# Interface edits in a minibinder against a Nannocystis GreA/GreB family elongation factor

The binder covered a largely nonpolar surface of its target, a GreA/GreB family elongation factor from Nannocystis. On one side, a strand ran into a loop of methionine, proline, alanine and glycine. On the other lay short helical segments and a strand with accessible backbone. All structures and changes in binding described here came from computation, and none was measured.

Target sequence: MSGSKVQFGAKVKILNVDSKEEQTVQIVGPEEADMKQGRIAVNSPLARALLSHDVGDEVKVMMPAGSRTFRILEISYS

Starting binder, 81 residues: SNNDEIREEVYDALYELWKDINAGSSAEILIARFKKVLKLAKGAPKATRERAIEFLEENLEMMDLTEEQRRELERMLEEVR

Predicted structure:
């Protein structure tokens, strides 16, 4: 199983459990971050919520409209 | 209504800030976003203003700011509270 936990550099496919939308993000250094390309800064709220979690875990992220729950579907490293 | 429009503007500004925080945007961009949220929140209904302040407080630590920049934003937060 590739990548047992979300760590720096991971590409993480997540599911918004409420909206059913899926997206893939990659956890990178702040200087490499670009939300249009799905690259989020390692110290960002979304990355911090994902770090150290496994596939199948649900994490809560505080967004402007309130807490949202994401399920980790896939973790990979290039 | 006017309150609905103000609420929508505050949330739009909050989402722009959230996106820039996650993108690791520069301190100058984050500060500008933060200040825009505060300006809009000042004229917002109480619940909207309180939510905006709460969000700003929760995310201030995540912003890569100098100590001086952080203190300035904290002072501005207190003025709106």
């Amino acid at each position: 199983m590739s990548g047992s936990k979300v760590q720096f550099g991971a590409k993480v496919k997540i599911l918004n459990v409420d909206s059913k939308e899926e997206q893939t993000v990659q956890i990178v250094g702040p200087e490499e971050a670009d939300m249009k390309q799905g690259r989020i800064a390692v110290n960002s709220p979304l990355a911090r919520a994902l770090l150290s979690h496994d596939v199948g875990d649900e994490v809560k992220v505080m967004m402007p409209a309130g807490s949202r729950t994401f399920r980790i579907l896939e973790i990979s490293y290039s | 209504s006017n309150n609905d429009e103000i609420r929508e503007e505050v949330y739009d500004a909050l989402y722009e800030l959230w996106k820039d925080i996650n993108a690791g945007s520069s301190a100058e961009i984050l500060i500008a976003r933060f200040k825009k949220v505060l300006k809009l929140a000042k004229g917002a209904p109480k619940a909207t203003r309180e939510r905006a302040i709460e969000f700003l407080e929760e995310n201030l630590e995540m912003m890569d700011l100098t100590e001086e920049q952080r203190r300035e934003l904290e002072r501005m937060l207190e003025e709106v509270r």

In the starting model, the binder's first and third helices gathered around target Pro64. Further along helix 1, binder Asn22 formed a backbone-to-backbone hydrogen bond with target Ala41, and also bonded to target Ser44 and the backbone of Leu46. Each mutant was made from the best design so far and compared with it. Edits were carried forward only where stated.

## The strand and loop around target Pro64

Leu14Phe replaced a leucine in binder helix 1 that rested against target Pro64. The mutant ranked lower than the starting design. It could not be placed reliably on the target, so its contacts were unknown. Aromatic rings often pair well with proline, but this position may have lacked room for one.

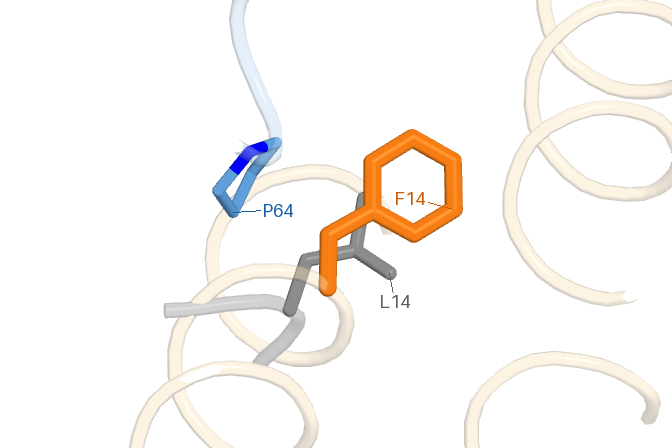
Leu14Phe beside target Pro64, with the old side chain in gray, the new one in orange and the target in blue. Dashes in these pictures mark polar contacts in a single prediction; the discussion ignores those that don't recur across predictions.

One turn along the helix, Trp18Ile removed a tryptophan that lay against target Met63 and Pro64. This mutant ranked far worse, and its binding geometry was uncertain. A small, branched isoleucine probably could not replace the broad indole face that had covered these nonpolar residues.

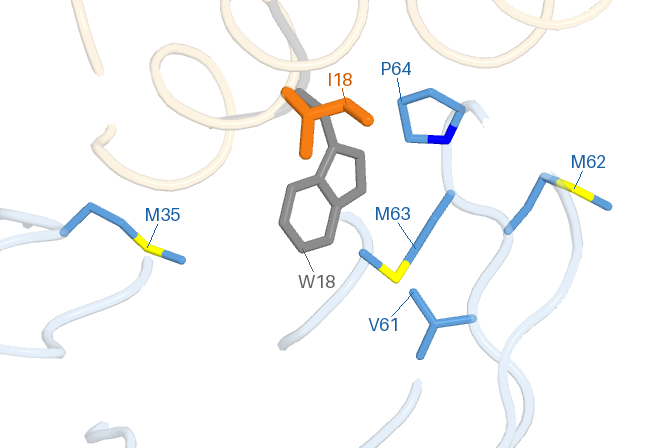
Trp18Ile, laid onto the earlier design's pose, with target Met35, Val61, Met62, Met63 and Pro64.

In binder helix 3, Glu58Trp changed a glutamate that only grazed target Met62. The ranking stayed about the same. The tryptophan did settle against that methionine, which suggested that more nonpolar contact at this position was not enough to help.

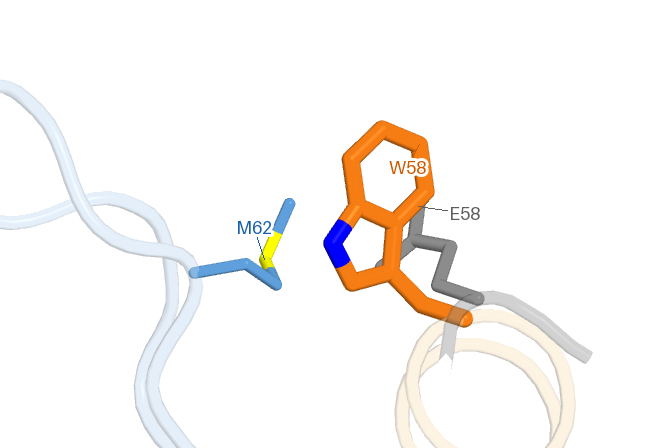
Glu58Trp beside target Met62.

Glu58Asn exchanged the same glutamate, at the fringe of target Met62, for a shorter, neutral amide. The edit was expected neither to help nor to hurt. Asparagine made no lasting contact with the target, so the starting design appeared to depend little on this side chain.

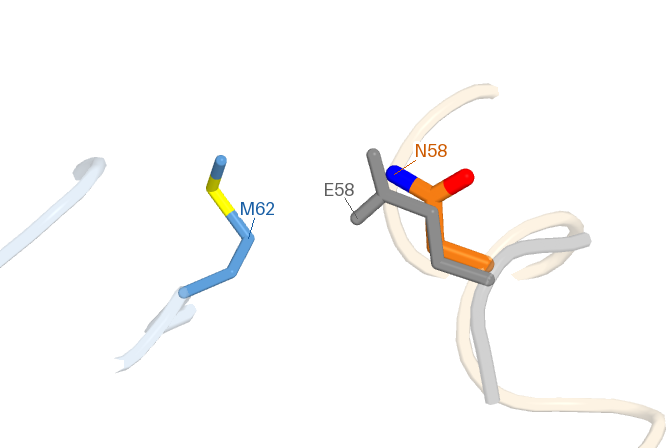
Glu58Asn with target Met62.

Lys39Arg/Arg51Asn altered a helix 2 lysine with no stable target contact and a helix 3 arginine that hydrogen-bonded to the backbone of target Met63 and Pro64. The pair ranked lower and gave no dependable model of the complex. Loss of the arginine's bonds was a plausible cause, although this mutant did not separate the two edits.

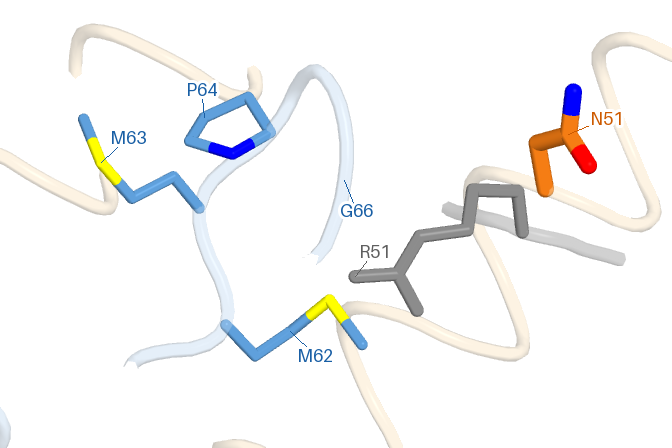
Arg51Asn with target Met62, Met63, Pro64 and Gly66.

Arg51Gln changed only the arginine that bonded to the target loop's backbone. It was expected to hurt binding, and the binder's placement was unresolved. Glutamine can donate hydrogen bonds, but it is shorter and uncharged, and may have engaged the backbone carbonyls less well.

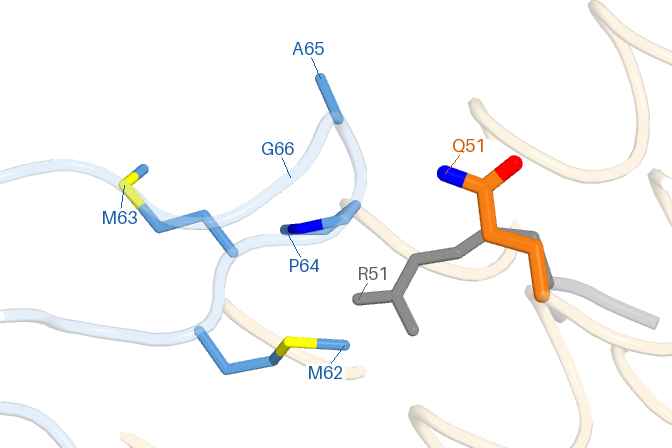
Arg51Gln with the target segment from Met62 to Gly66.

## The surface around target Pro45 and Met35

Met62Tyr edited the binder's own Met62, a loop residue that leaned on target Pro45 and Arg48. The mutant ranked far higher and became the best design so far. Tyrosine retained both contacts and also reached target Ser44. Its flat, rigid ring probably fitted the proline and arginine better than a flexible methionine did, while its hydroxyl suited the partly polar surroundings.

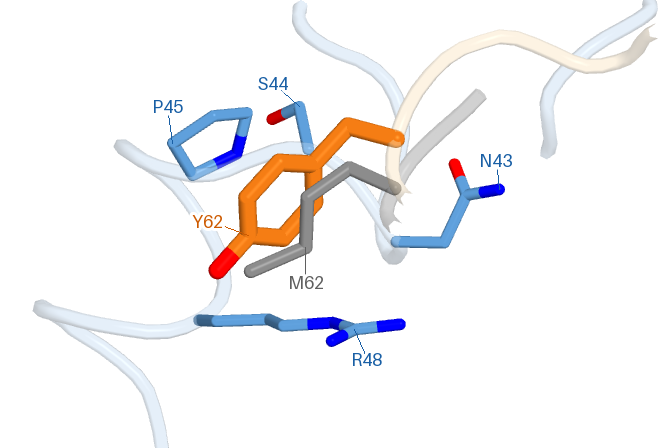
Binder Met62Tyr with target Asn43, Ser44, Pro45 and Arg48.

At the end of binder helix 1, Ala23Gly removed a methyl group that touched target Met35. This edit ranked better and was carried forward. Glycine made only glancing contact with target Ala33, Asp34 and Met35, so the contacts did not explain the gain. Greater backbone freedom may have eased the turn out of the helix.

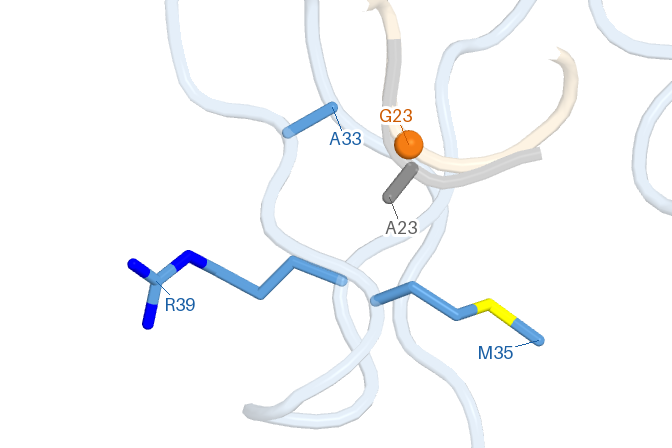
Ala23Gly with target Ala33, Met35 and Arg39.

Lys19Tyr/Val37Ala changed a helix 1 lysine lying against target Met35 and a helix 2 valine that had no regular partner on the target. The mutant ranked about level with the best design so far, and neither edit was kept. Tyrosine met the same methionine, apparently trading one nonpolar contact for another, although opposing effects of the two edits could not be excluded.

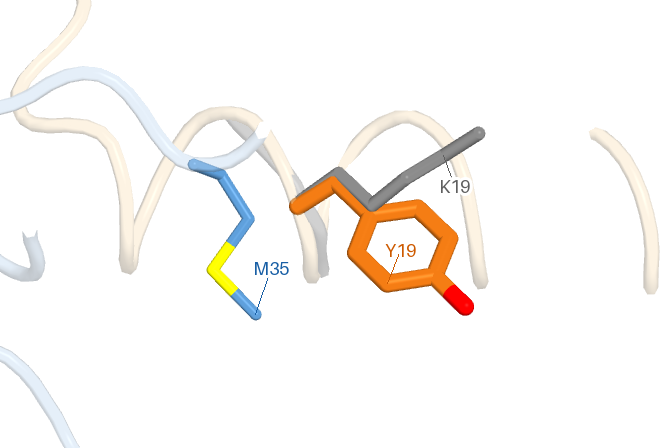
Lys19Tyr beside target Met35.

Ile21Leu moved the branch point of a helix 1 side chain that sat against target Pro45. It was expected to help, and the mutant became the best design so far. Leucine still touched Pro45, but contacts shifted elsewhere. Binder Asn22, Arg51 and Glu54 gained packing against target Met35, Ala65 and Met62, respectively. Binder Tyr11 and Lys19 eased away from target Pro64 and Met35, and binder Arg51 lost its hydrogen bond to the target Met63 backbone. Leucine may have let the helices seat differently, and its greater preference for helical structure could also have contributed.

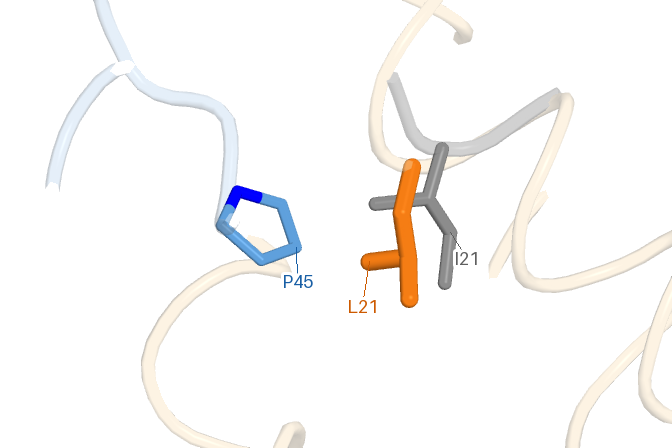
Ile21Leu beside target Pro45.

## The binder loop facing target Pro30 and Ala33

Gly24Ala added a methyl group just after helix 1, where glycine brushed target Pro30, Ala33 and Ala41. The mutant ranked worse. Alanine pressed against target Pro30, and binder Tyr11 and Lys19 regained their contacts with target Pro64 and Met35. These additions did not account for the decline. The loop may have needed a close approach or a backbone conformation that glycine adopts more readily.

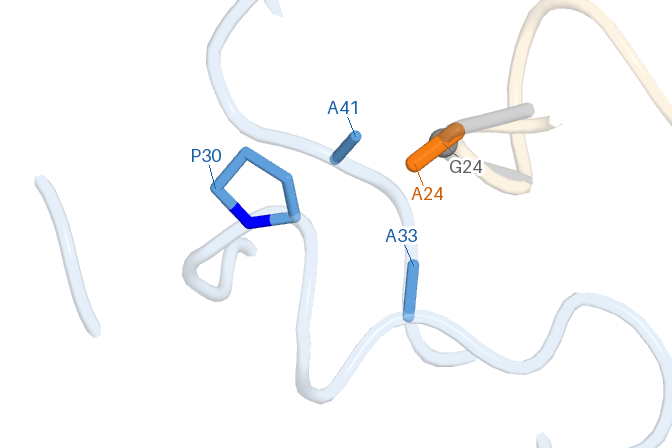
Gly24Ala with target Pro30, Ala33 and Ala41.

Gly24Val placed a branched side chain at the same lightly touching position. The ranking was far lower. Valine lay against target Glu31 and Ala33, and binder Tyr11 returned to target Pro64, but binder Asn22 lost its packing against target Pro45. The penalty grew from alanine to valine, consistent with bulk distorting the loop and disturbing the nearby asparagine.

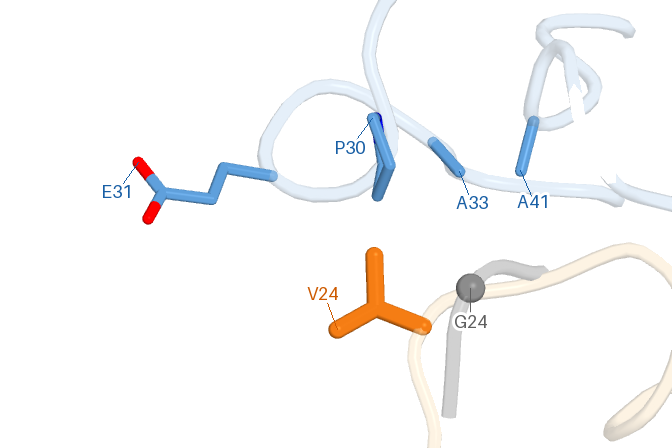
Gly24Val with target Pro30, Glu31, Ala33 and Ala41.

## The flanks at target Met35 and Met62, and binder helix 2

Lys19Tyr/Glu58Asn combined two earlier edits. By this stage, binder Lys19 only skimmed target Met35, whereas binder Glu58 rested on target Met62. The pair ranked higher, and both edits were carried forward. Tyrosine lay across target Met35 and Lys36, while asparagine kept the contact with target Met62. The ring may have restored packing that had loosened after Ile21Leu, but neither edit was tested alone in this background, so neither could be credited. Both had previously appeared in mutants of unchanged rank, suggesting that their value depended on each other or on the surrounding sequence.

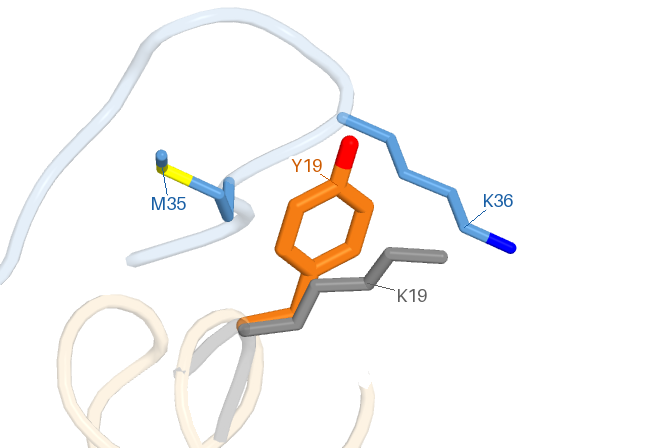
Lys19Tyr with target Met35 and Lys36.

Lys36Arg changed the binder's own Lys36, a helix 2 residue without persistent target contact. The ranking was essentially unchanged. Arginine did not engage the target either, and conserving the charge away from the interface probably altered little.

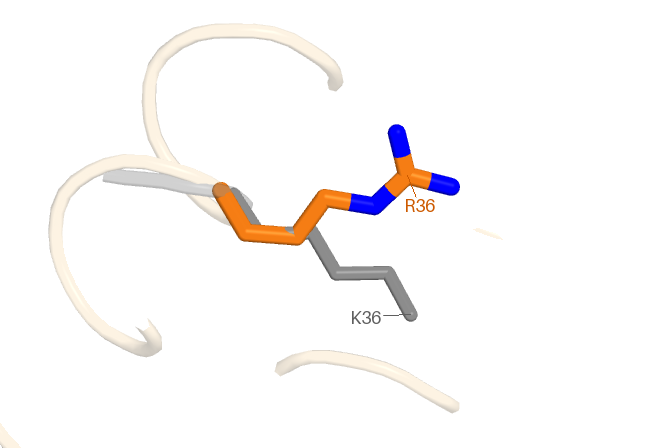
Binder Lys36Arg, with no target residue close enough to be drawn.

## The loop tip at target Pro64 and Ala65

Arg51Asn/Glu54Ala shortened two helix 3 side chains that lay against target Ala65 and Met62, respectively. Together the edits were expected to hurt. Asparagine hydrogen-bonded to the backbone of target Pro64, but alanine scarcely reached target Met62, and binder Asn59 lost its bond to that residue's backbone. Helix 3 seemed to fit this edge less closely, though the share due to each edit was unclear.

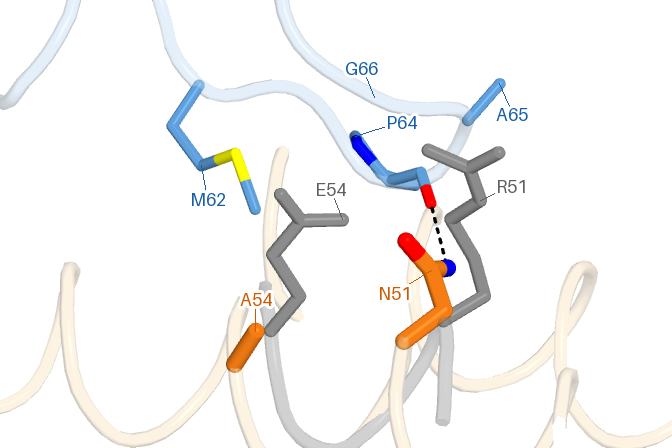
Arg51Asn/Glu54Ala with target Met62, Pro64, Ala65 and Gly66.

Tyr15Lys/Lys46Pro replaced a helix 1 tyrosine touching target Pro64 and a helix 3 lysine that made no consistent target contact. The mutant ranked about the same and was not kept. The new lysine also lay against target Pro64, binder Tyr11 regained contact there, and the new proline stayed out of the interface. The lysine's methylene chain, together with Tyr11, may have stood in for the lost ring.

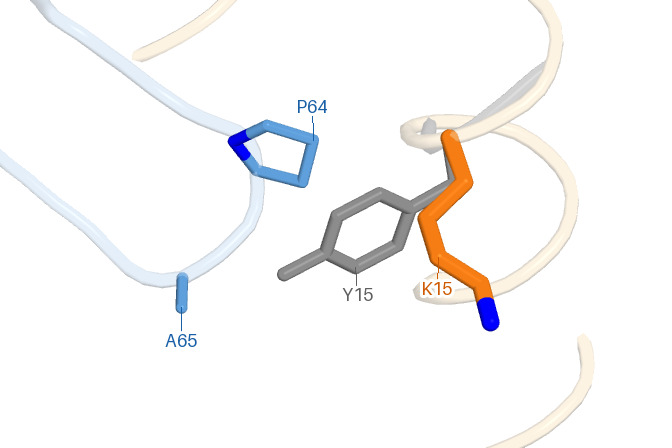
Tyr15Lys with target Pro64 and Ala65.

Arg51Asn, made alone, replaced the arginine resting on target Ala65. This mutant ranked lower. Asparagine again bonded to the backbone of target Pro64, which apparently did not compensate for the arginine's reach or charge. That reading fitted every mutant at this position, including the glutamine.

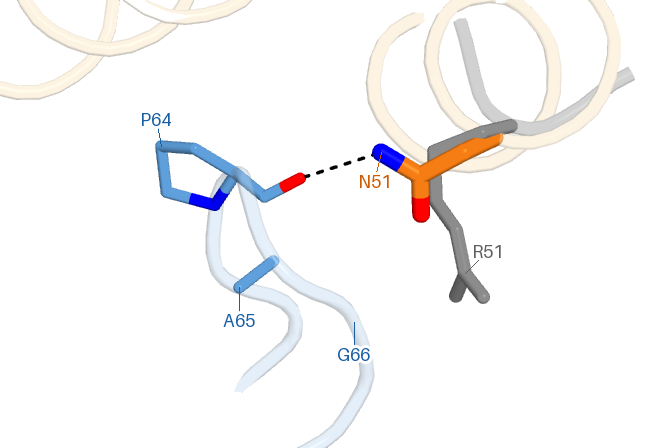
Arg51Asn with target Pro64, Ala65 and Gly66.

## The whole interface

The best design overall carried Lys19Tyr/Ile21Leu/Ala23Gly/Glu58Asn/Met62Tyr. It ranked far higher than the starting design, and its interface was predicted with confidence.

Final sequence: SNNDEIREEVYDALYELWYDLNGGSSAEILIARFKKVLKLAKGAPKATRERAIEFLENNLEYMDLTEEQRRELERMLEEVR

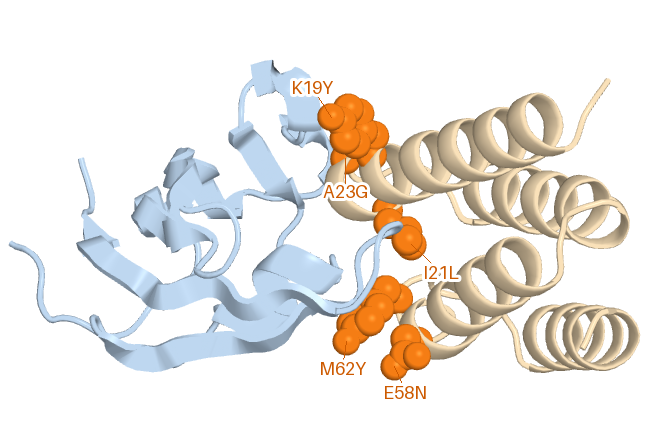
The final complex, with the target in pale blue, the binder in pale orange and the side chains that differ from the start as orange spheres.

The predictions favored a binder that surrounded two target prolines with nonpolar side chains. Target Pro64 was covered by binder Leu14, Tyr15, Trp18 and Phe55, with leucine preferred to phenylalanine at 14 and tryptophan strongly preferred to isoleucine at 18, while position 15 appeared more tolerant. Target Pro45 was best served by leucine at binder position 21 and, especially, an aromatic tyrosine at 62.

Around this core, the predictions favored a long, charged arginine at binder position 51, glycines at 23 and 24, and Tyr19 together with Asn58 against the flanking target methionines. Binder Asn22 and Asn59 supplied hydrogen bonds to the target backbone, although neither was varied. The changes to avoid in the binder, according to the predictions, were enlarging Leu14, shrinking Trp18, shortening Arg51 to a neutral amide, and adding a side chain at Gly24, particularly a branched one.